A glutamate on an exposed strand sits at the centre of this site on the target, an anti-sigma factor antagonist from the Bacteroidota/Chlorobiota group. The binder is an antibody Fv.

Target sequence: MHNPSVMSFSVEPLNAETVVIRVGKALDFRNAAEFKAICQEQVQNGVRNFILDFSETGILDSTGLGAIFSLYRQVSPRNGQVVFASVSRPVQVVVQLTRTYKVFRQFPTVEAAQEALQQT

Starting design: VH: QVQLVQSGAEVKKPGSSVKVSCRASGGTDDDYLISWVRQAPGQGLEWMGGIRFGYDRIHYAQKFQGRVTITADASTSTAYMELSSLRSEDTAVYYCAREIPLDIKGYIYHVFSLAYWGQGTLVTVSS VL: AIRMTQSPSSVSASVGDRVTITCRASQSASYLLAWYQQKPGKAPKLLIYSASRLQSGVPSRFSGSGSGTDFTLTISSLQPEDFATYYCQQLYNRKITFGPGTKVDIK

In silico complex, binder last:
């Protein structure tokens, strides 16, 4: 793997209960297990709100989407949320075709998502 | 290894603006934060805002919203802080500082602890 | 807005003393807290990050502890070069806040 930025996630904690996960170039079969492991670690540390930043993301497949739903199931019982920010055009196509927008709120920016989550 | 070199001291009149530069060297230009922190004489540290290289996000402290502009030029690895409508209480040393994120099992974790600091730029506002 | 306090505001101590500085945040920091040392005329130096992790090159007599809202920096055996002001720093919702500082004077 010469280009770890294609496969890398970054984690930005906002506060004790909320993190931003920057998805990077793709969330798909190649890295969905890593995504799940990262999110599980954050949940174990008390995080219950996840802002998924798709601003650089061009690929989302069914395995990646399954990982997102797995996260949703982990946090929902704790009144936690999973929301999407800065969804790129290729990812928006997937969200529309799979009707994922019915489950996950979308925001134009991470800042807008952060503000919305603070009101709850 | 990582070095932050700031522009030189400035003397300014009230009502003017100042723009301080901070050139980073010895690191990568990926995904890390440059913060601006000031310190008035005999006072504590005060965060003004920050910008992330390679991921153009700008965050301002509430106190400075509307007076401070933070920008970056990735081609020169240089961040800028411009403070407008200067007053005498803006006399301070202005620092740039940089976070180095943790690499954990193939992902990057941002703790926003400022590991590297520039030498500081004294800005004096006097008539 | 996040408010930070530090205690004490200043302390005079002898070489070899154990010095404890506390920091309190108005909102939970979890472990997102750092400690800095600043000597006169110099830029701050990072000592502790993530509440308790020692920055590379920092002497082991420095340690940090705590989580949530209450944090402590300890200097186990004060040295002459530890004369400085110490600041805590919290991250909360992408904003950095410094404590007001604690000045440590060597008797």
């Amino acid at each position: 793997m010469h280009n770890p930025s294609v496969m890398s996630f970054s984690v930005e904690p906002l506060n004790a209960e909320t993190v931003v996960i920057r998805v990077g170039k793709a969330l798909d079969f190649r890295n969905a297990a890593e995504f799940k492991a990262i999110c599980q670690e954050q949940v174990q540390n008390g995080v219950r709100n996840f802002i998924l930043d798709f601003s650089e993301t061009g690929i989302l497949d069914s395995t990646g989407l399954g990982a997102i739903f797995s996260l949703y199931r982990q946090v929902s019982p704790r009144n936690g949320q999973v929301v999407f920010a800065s969804v790129s055009r290729p990812v928006q196509v997937v969200v529309q075709l799979t009707r994922t927008y019915k489950v996950f709120r979308q925001f134009p920016t991470v800042e807008a998502a952060q503000e919305a989550l603070q009101q709850t | 290894q990582v070095q932050l070199v700031q522009s030189g001291a400035e003397v300014k009149k009230p009502g003017s603006s100042v723009k301080v530069s901070c050139r980073a060297s010895g690191g990568t230009d990926d995904d890390y934060l440059i913060s601006w922190v000031r310190q008035a004489p005999g006072q504590g540290l005060e965060w003004m805002g920050g910008i992330r290289f390679g991921y153009d996000r700008i965050h301002y402290a509430q106190k400075f919203q509307g007076r401070v502009t933070i920008t970056a030029d990735a081609s020169t690895s240089t961040a800028y802080m411009e403070l407008s409508s200067l007053r005498s209480e803006d006399t301070a040393v202005y620092y740039c500082a940089r976070e180095i994120p943790l690499d954990i099992k193939g992902y990057i974790y941002h703790v926003f602890s400022l590991a590297y600091w520039g030498q500081g730029t004294l800005v004096t506002v006097s008539s | 807005a996040i408010r930070m306090t530090q205690s004490p505001s200043s302390v005079s101590a002898s070489v070899g003393d154990r010095v404890t500085i506390t920091c309190r945040a108005s909102q939970s920091a979890s472990y997102l807290l750092a400690w800095y040392q600043q000597k006169p005329g110099k830029a701050p130096k990072l000592l502790i990050y993530s509440a308790s992790r020692l920055q590379s090159g920092v002497p082991s007599r420095f340690s940090g502890s705590g989580s949530g809202t209450d944090f402590t920096l300890t200097i186990s055996s004060l040295q002459p070069e530890d004369f400085a002001t110490y600041y805590c720093q919290q991250l909360y919702n992408r904003k950095i806040t410094f404590g007001p500082g604690t000045k440590v004077d060597i008797k």

Binder residues carry H: (heavy) or L: (light), target residues have no prefix, and numbering is sequential along each chain. Every structure and outcome here is a model's prediction, unverified by experiment.

The central glutamate, E12, forms salt bridges with H:R52 and L:R94. CDR-H3 pairs with its strand through backbone hydrogen bonds to F9 and V11, and CDR-L3 does likewise at L14. Each trial edits the parent, the best design so far.

Trial 1 combines H:Y107W, H:Y109W and L:L32V, and the variant is predicted to be strongly affinity-reducing. In the parent, H:Y107 lies against F9, V11 and I38 and hydrogen-bonds to E41, H:Y109 covers V11 and P13, and L:L32 in CDR-L1 meets P13. The variant has no reliable placement. Reshaping these neighbouring side chains together may spoil the fit along the strand.

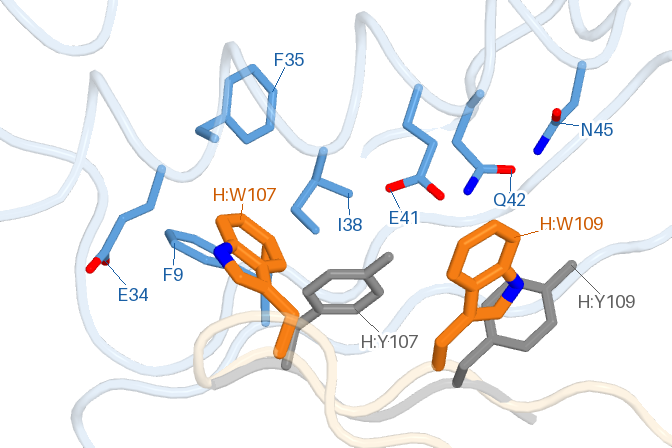
H:Y107W and H:Y109W near F9, I38 and E41, with old side chains gray, new ones orange and target residues blue. Dashes in these pictures mark polar contacts in a single prediction; the text follows the consensus of the predictions, so the two can differ.

Trial 2 makes H:Y55A and L:R94E, and the predicted affinity trails the parent's by far. H:Y55 in CDR-H2 rests against R22 and E56 and hydrogen-bonds to D53, while L:R94 bridges E12 and E111. No dependable complex emerges. Alanine removes the ring, and glutamate probably brings repulsion between two target acids.

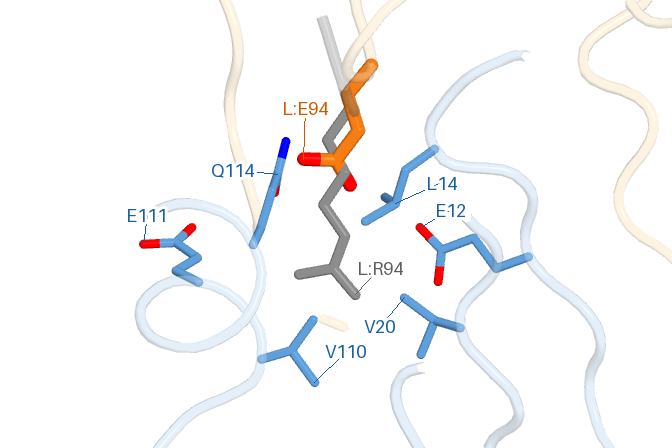
L:R94E with E12, L14, V110 and E111.

Trial 3 pairs H:Y107F with H:Y109E, which seems to hurt predicted binding badly. The model cannot settle the complex. Phenylalanine lacks the hydroxyl that reaches E41, and glutamate plausibly makes a poor cover for nonpolar V11 and P13.

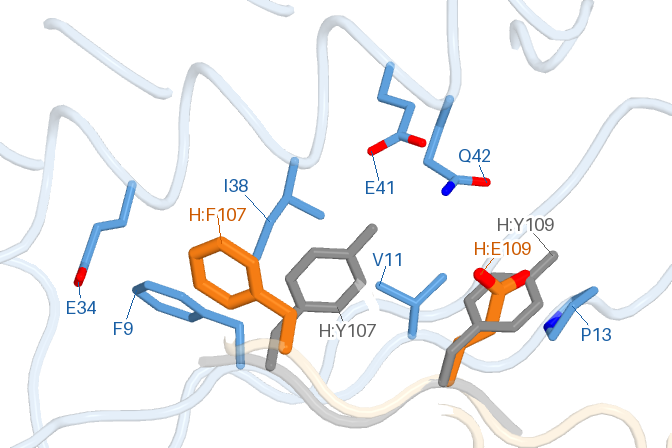
H:Y107F and H:Y109E with F9, V11, P13 and E41.

Trial 4 makes H:Y109P and H:H110G, and the variant seems, in the model, to bind far less strongly than the parent. H:H110 normally pairs its backbone with V11 and leans on E12. The new placement is uncertain, but rigid proline beside flexible glycine could well disrupt strand pairing.

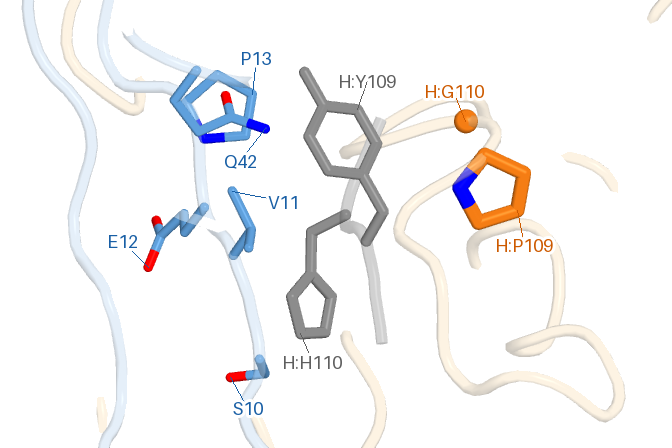
H:Y109P and H:H110G, laid onto the parent's pose, with V11, E12 and P13.

Trial 5 introduces H:D31S and L:Y92R, and with both included the binder is expected to underperform the parent severely. Serine cannot keep the salt bridge from H:D31 in CDR-H1 to R22, and arginine replaces a ring that rests against N15. Without a trustworthy structure, the blame stays undivided.

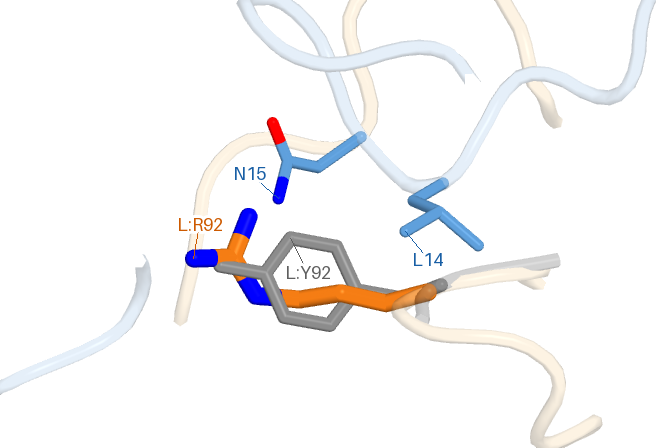
L:Y92R with L14 and N15.

Trial 6 combines H:D31Y and L:I96Y, a strongly affinity-reducing change in the prediction. L:I96 in CDR-L3 has no lasting target contact, and the variant finds no clear placement. Removing the charge opposite R22 is shared with trial 5, which suggests, without isolating it, that the salt bridge matters.

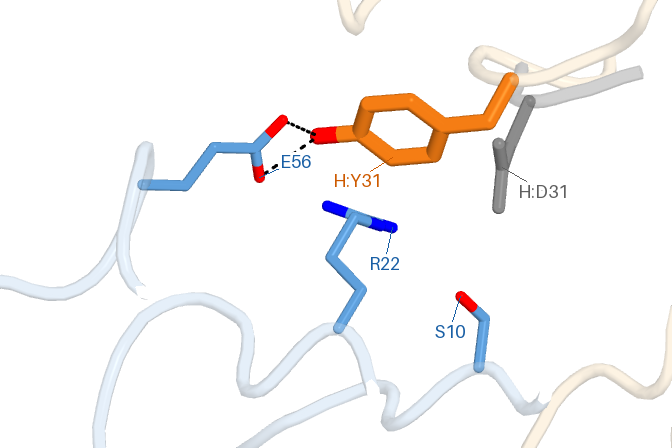
H:D31Y with S10, R22 and E56.

Trial 7 makes L:L91Y and L:Y92D, and the computed affinity trails the parent's. Position L:91 goes from grazing P13 and L14 to grazing E12 and P13. L:D92 only brushes L14 and N15, giving up the ring's firmer contact. L:R94 also loses its packing against E12 and V110, so the cost may spread along CDR-L3.

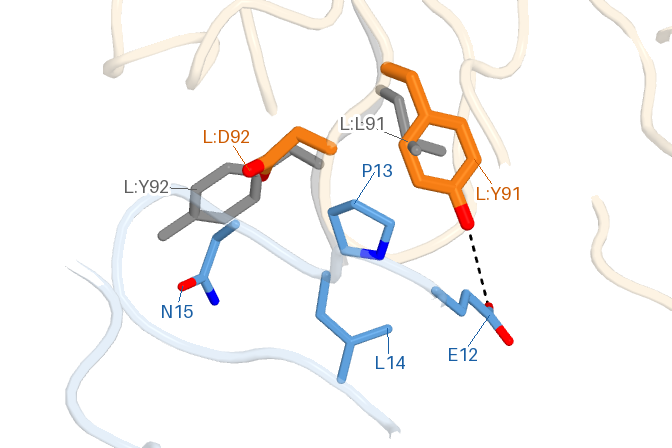
L:L91Y and L:Y92D with E12, P13, L14 and N15.

Trial 8 pairs H:G106A with H:Y107E, which seems to hurt modelled binding greatly. H:G106 skims S8, F9 and E34 in the parent, and the variant cannot be placed with confidence. A methyl may restrict the loop, and glutamate near E34 and E41 probably meets repulsion.

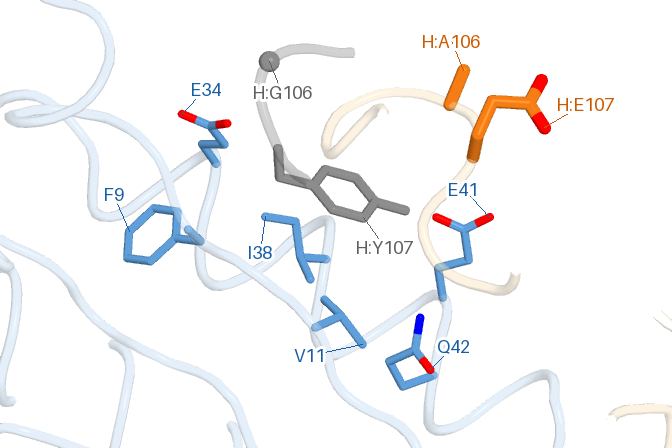
H:G106A and H:Y107E, laid onto the parent's pose, with F9, E34, I38 and E41.

Trial 9 makes H:I108F and L:Y92H, and the variant is predicted to bind far less strongly than the parent. H:I108 pairs its backbone with F9 and V11 and touches S10, while L:Y92 meets N15. No convincing complex results. Phenylalanine gives up a beta-branched side chain, which suits strands, though the histidine may also contribute.

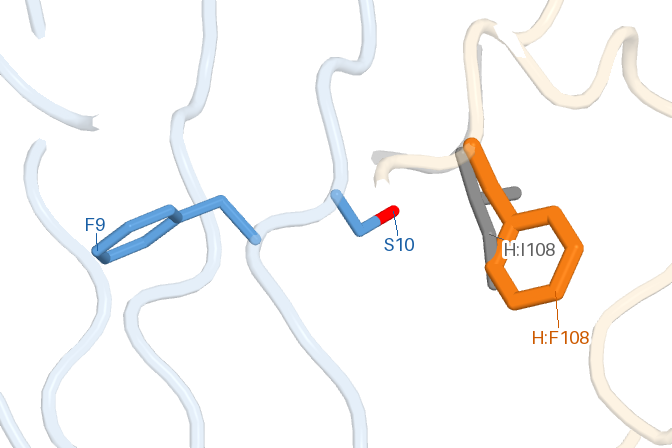
H:I108F with F9 and S10.

Trial 10 introduces H:Y109M and L:Y92L, and with these the binder is expected to underperform the parent. Methionine still covers V11 and P13, leucine still meets N15, and H:Y55 gains a hydrogen bond to R22. As in trial 7, however, L:R94 loses packing against E12 and V110, which may account for the decline.

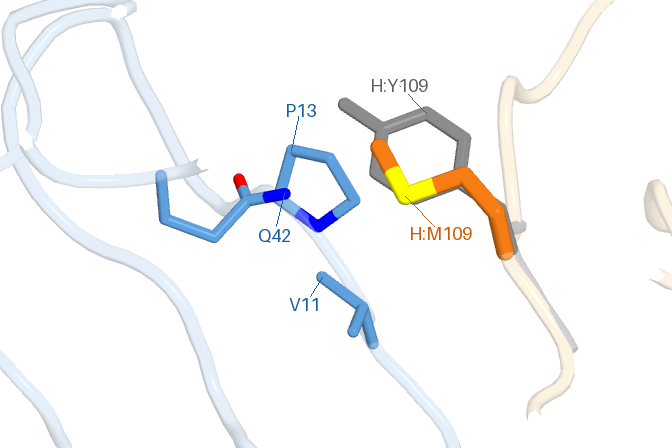
H:Y109M with V11, P13 and Q42.

Trial 11 combines H:L102I, H:F112H and L:Y31N, and the variant is predicted to be affinity-enhancing. Positions H:102 and L:31 have no lasting target contact before or after. H:H112 keeps phenylalanine's contact with E12 and adds a hydrogen bond, and L:L32 now reaches N15. A polar ring plausibly suits a carboxylate better, though no edit is isolated. All three carry forward.

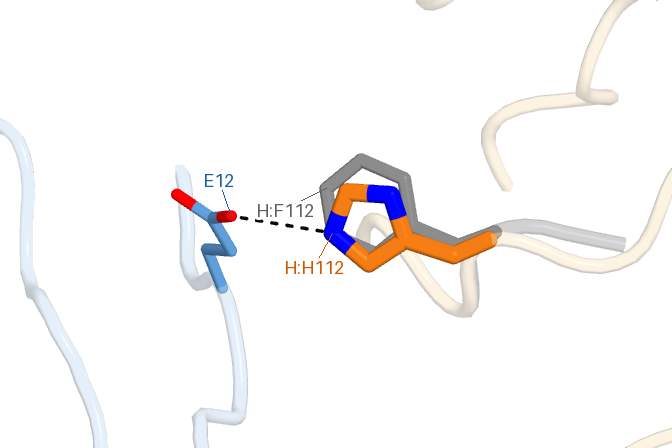
H:F112H with E12.

Trial 12 makes H:D103K and H:I108V, and the predicted affinity exceeds the parent's. Neither aspartate nor lysine at H:103 holds a target contact. Valine, also beta-branched, keeps the backbone bonds to F9 and V11, and H:G106 gains one to F9. Extended strand pairing may explain the gain, or the added positive charge may suit this acidic site. Both edits are kept.

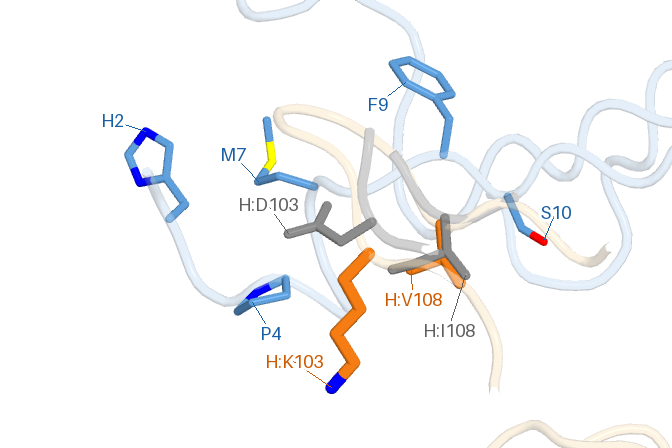
H:I108V and H:D103K with M7, F9 and S10.

Trial 13 pairs H:Y107N with L:Y92N, which seems to help predicted binding. H:N107 gives up V11 and E41 but stays against F9 and I38, hydrogen-bonding to the F9 backbone and to E34. L:N92 only grazes L14 and N15. H:V108 gains contact with S10, while H:G106 loses its F9 bond and H:Y109 leaves P13. The amide's link between strand and helix may outweigh these losses. Both edits join the parent.

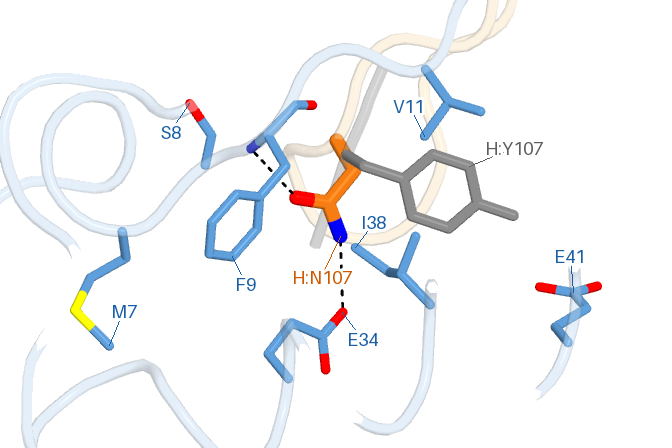
H:Y107N with F9, E34, I38 and E41.

Trial 14 makes H:R52I and H:N107S, and the modelled variant seems to bind less strongly than the parent. Isoleucine in CDR-H2 abandons the E12 salt bridge. Serine keeps the hydrogen bonds to F9 and E34 but no longer nestles against F9 and I38, and H:V108 loses S10. Lost charge pairing and lost packing could each contribute.

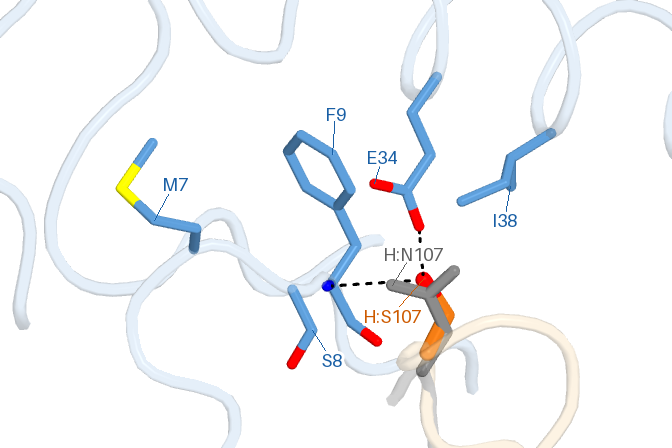
H:N107S with F9, E34 and I38.

Trial 15 introduces H:Y55A, H:N107W and H:H110N, and with these the binder is expected to fall far below the parent. Alanine forfeits the packing and hydrogen bonds with R22 and E56. Tryptophan covers F9, V11 and I38 but lacks asparagine's hydrogen bonds. H:N110 preserves histidine's contacts with S10, V11 and E12. H:Y109 regains P13, but H:R52 loses its E12 salt bridge. The added nonpolar contact apparently cannot repay the polar losses.

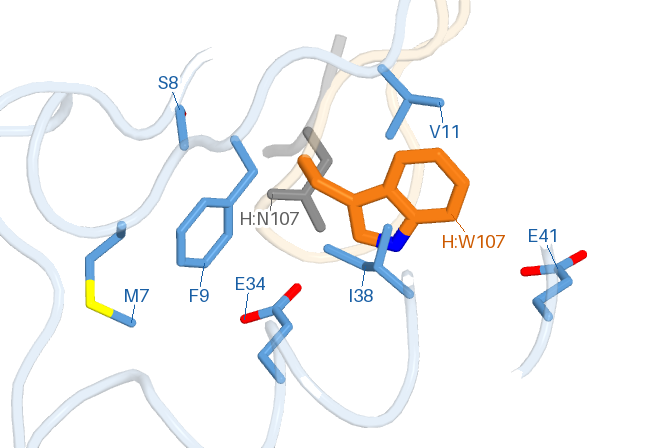
H:N107W with F9, V11, E34 and I38.

Trial 16 combines H:R52Y and H:N107Y, an affinity-reducing change in the model. H:Y52 offers E12 a hydrogen bond in place of the salt bridge. H:Y107 recovers V11 and E41 but drops the bonds to F9 and E34. H:Y55 engages D53 and H:G106 regains F9, while H:V108 loses S10. As in trial 14, removing the charge beside E12 is a plausible cause, but H:107 changes too.

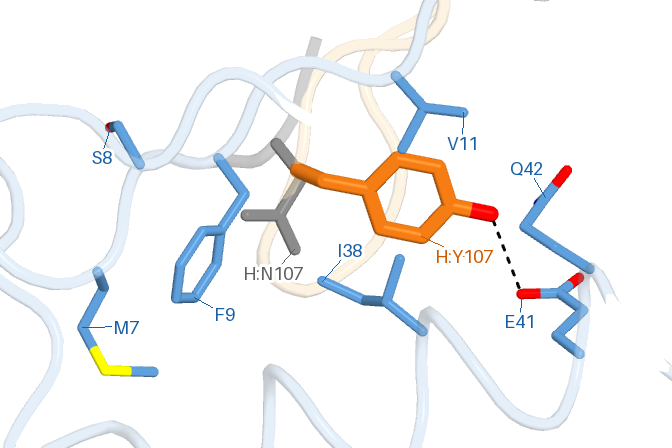
H:N107Y with F9, V11, I38 and E41.

The best design comes from trial 13 and carries H:L102I, H:D103K, H:Y107N, H:I108V, H:F112H, L:Y31N and L:Y92N. Its predicted binding is far better than the starting design's, and its interface is modelled with confidence. H:H112 still touches E12 there, though without the hydrogen bond of trial 11.

Final design: VH: QVQLVQSGAEVKKPGSSVKVSCRASGGTDDDYLISWVRQAPGQGLEWMGGIRFGYDRIHYAQKFQGRVTITADASTSTAYMELSSLRSEDTAVYYCAREIPIKIKGNVYHVHSLAYWGQGTLVTVSS VL: AIRMTQSPSSVSASVGDRVTITCRASQSASNLLAWYQQKPGKAPKLLIYSASRLQSGVPSRFSGSGSGTDFTLTISSLQPEDFATYYCQQLNNRKITFGPGTKVDIK

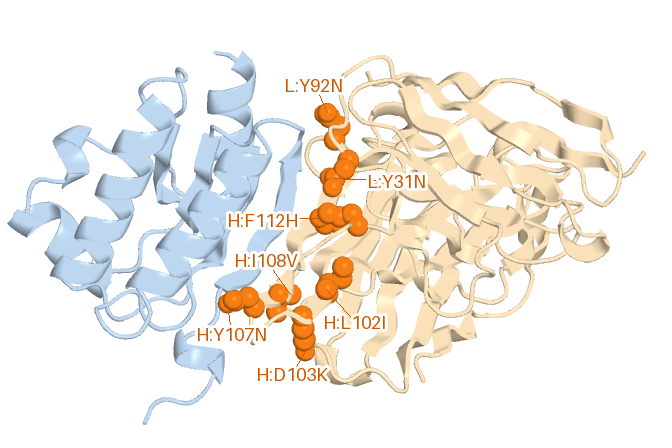
The final complex, with the target pale blue, the binder pale orange and side chains that differ from the start as orange spheres.

Because edits always come in groups, the preferences at single positions are inferences. The predictions favor a binder that pairs with the exposed strand, using the backbones of H:108 and H:110 at F9 and V11 and that of L:N93 at L14. They favor a small beta-branched residue at H:108, tyrosine at H:109 over V11, and an amide at H:107 that both hydrogen-bonds and fits against F9 and I38. Around E12 they favor arginines at H:52 and L:94, the latter also reaching E111, with histidine at H:112. R22 is best met by aspartate at H:31 and tyrosine at H:55, and L:92 tolerates asparagine. The changes to avoid are new acids near E12, E111, E34 or E41, loss of the salt bridges or the H:55 ring, and proline, glycine or added bulk in the paired stretch from H:108 to H:110.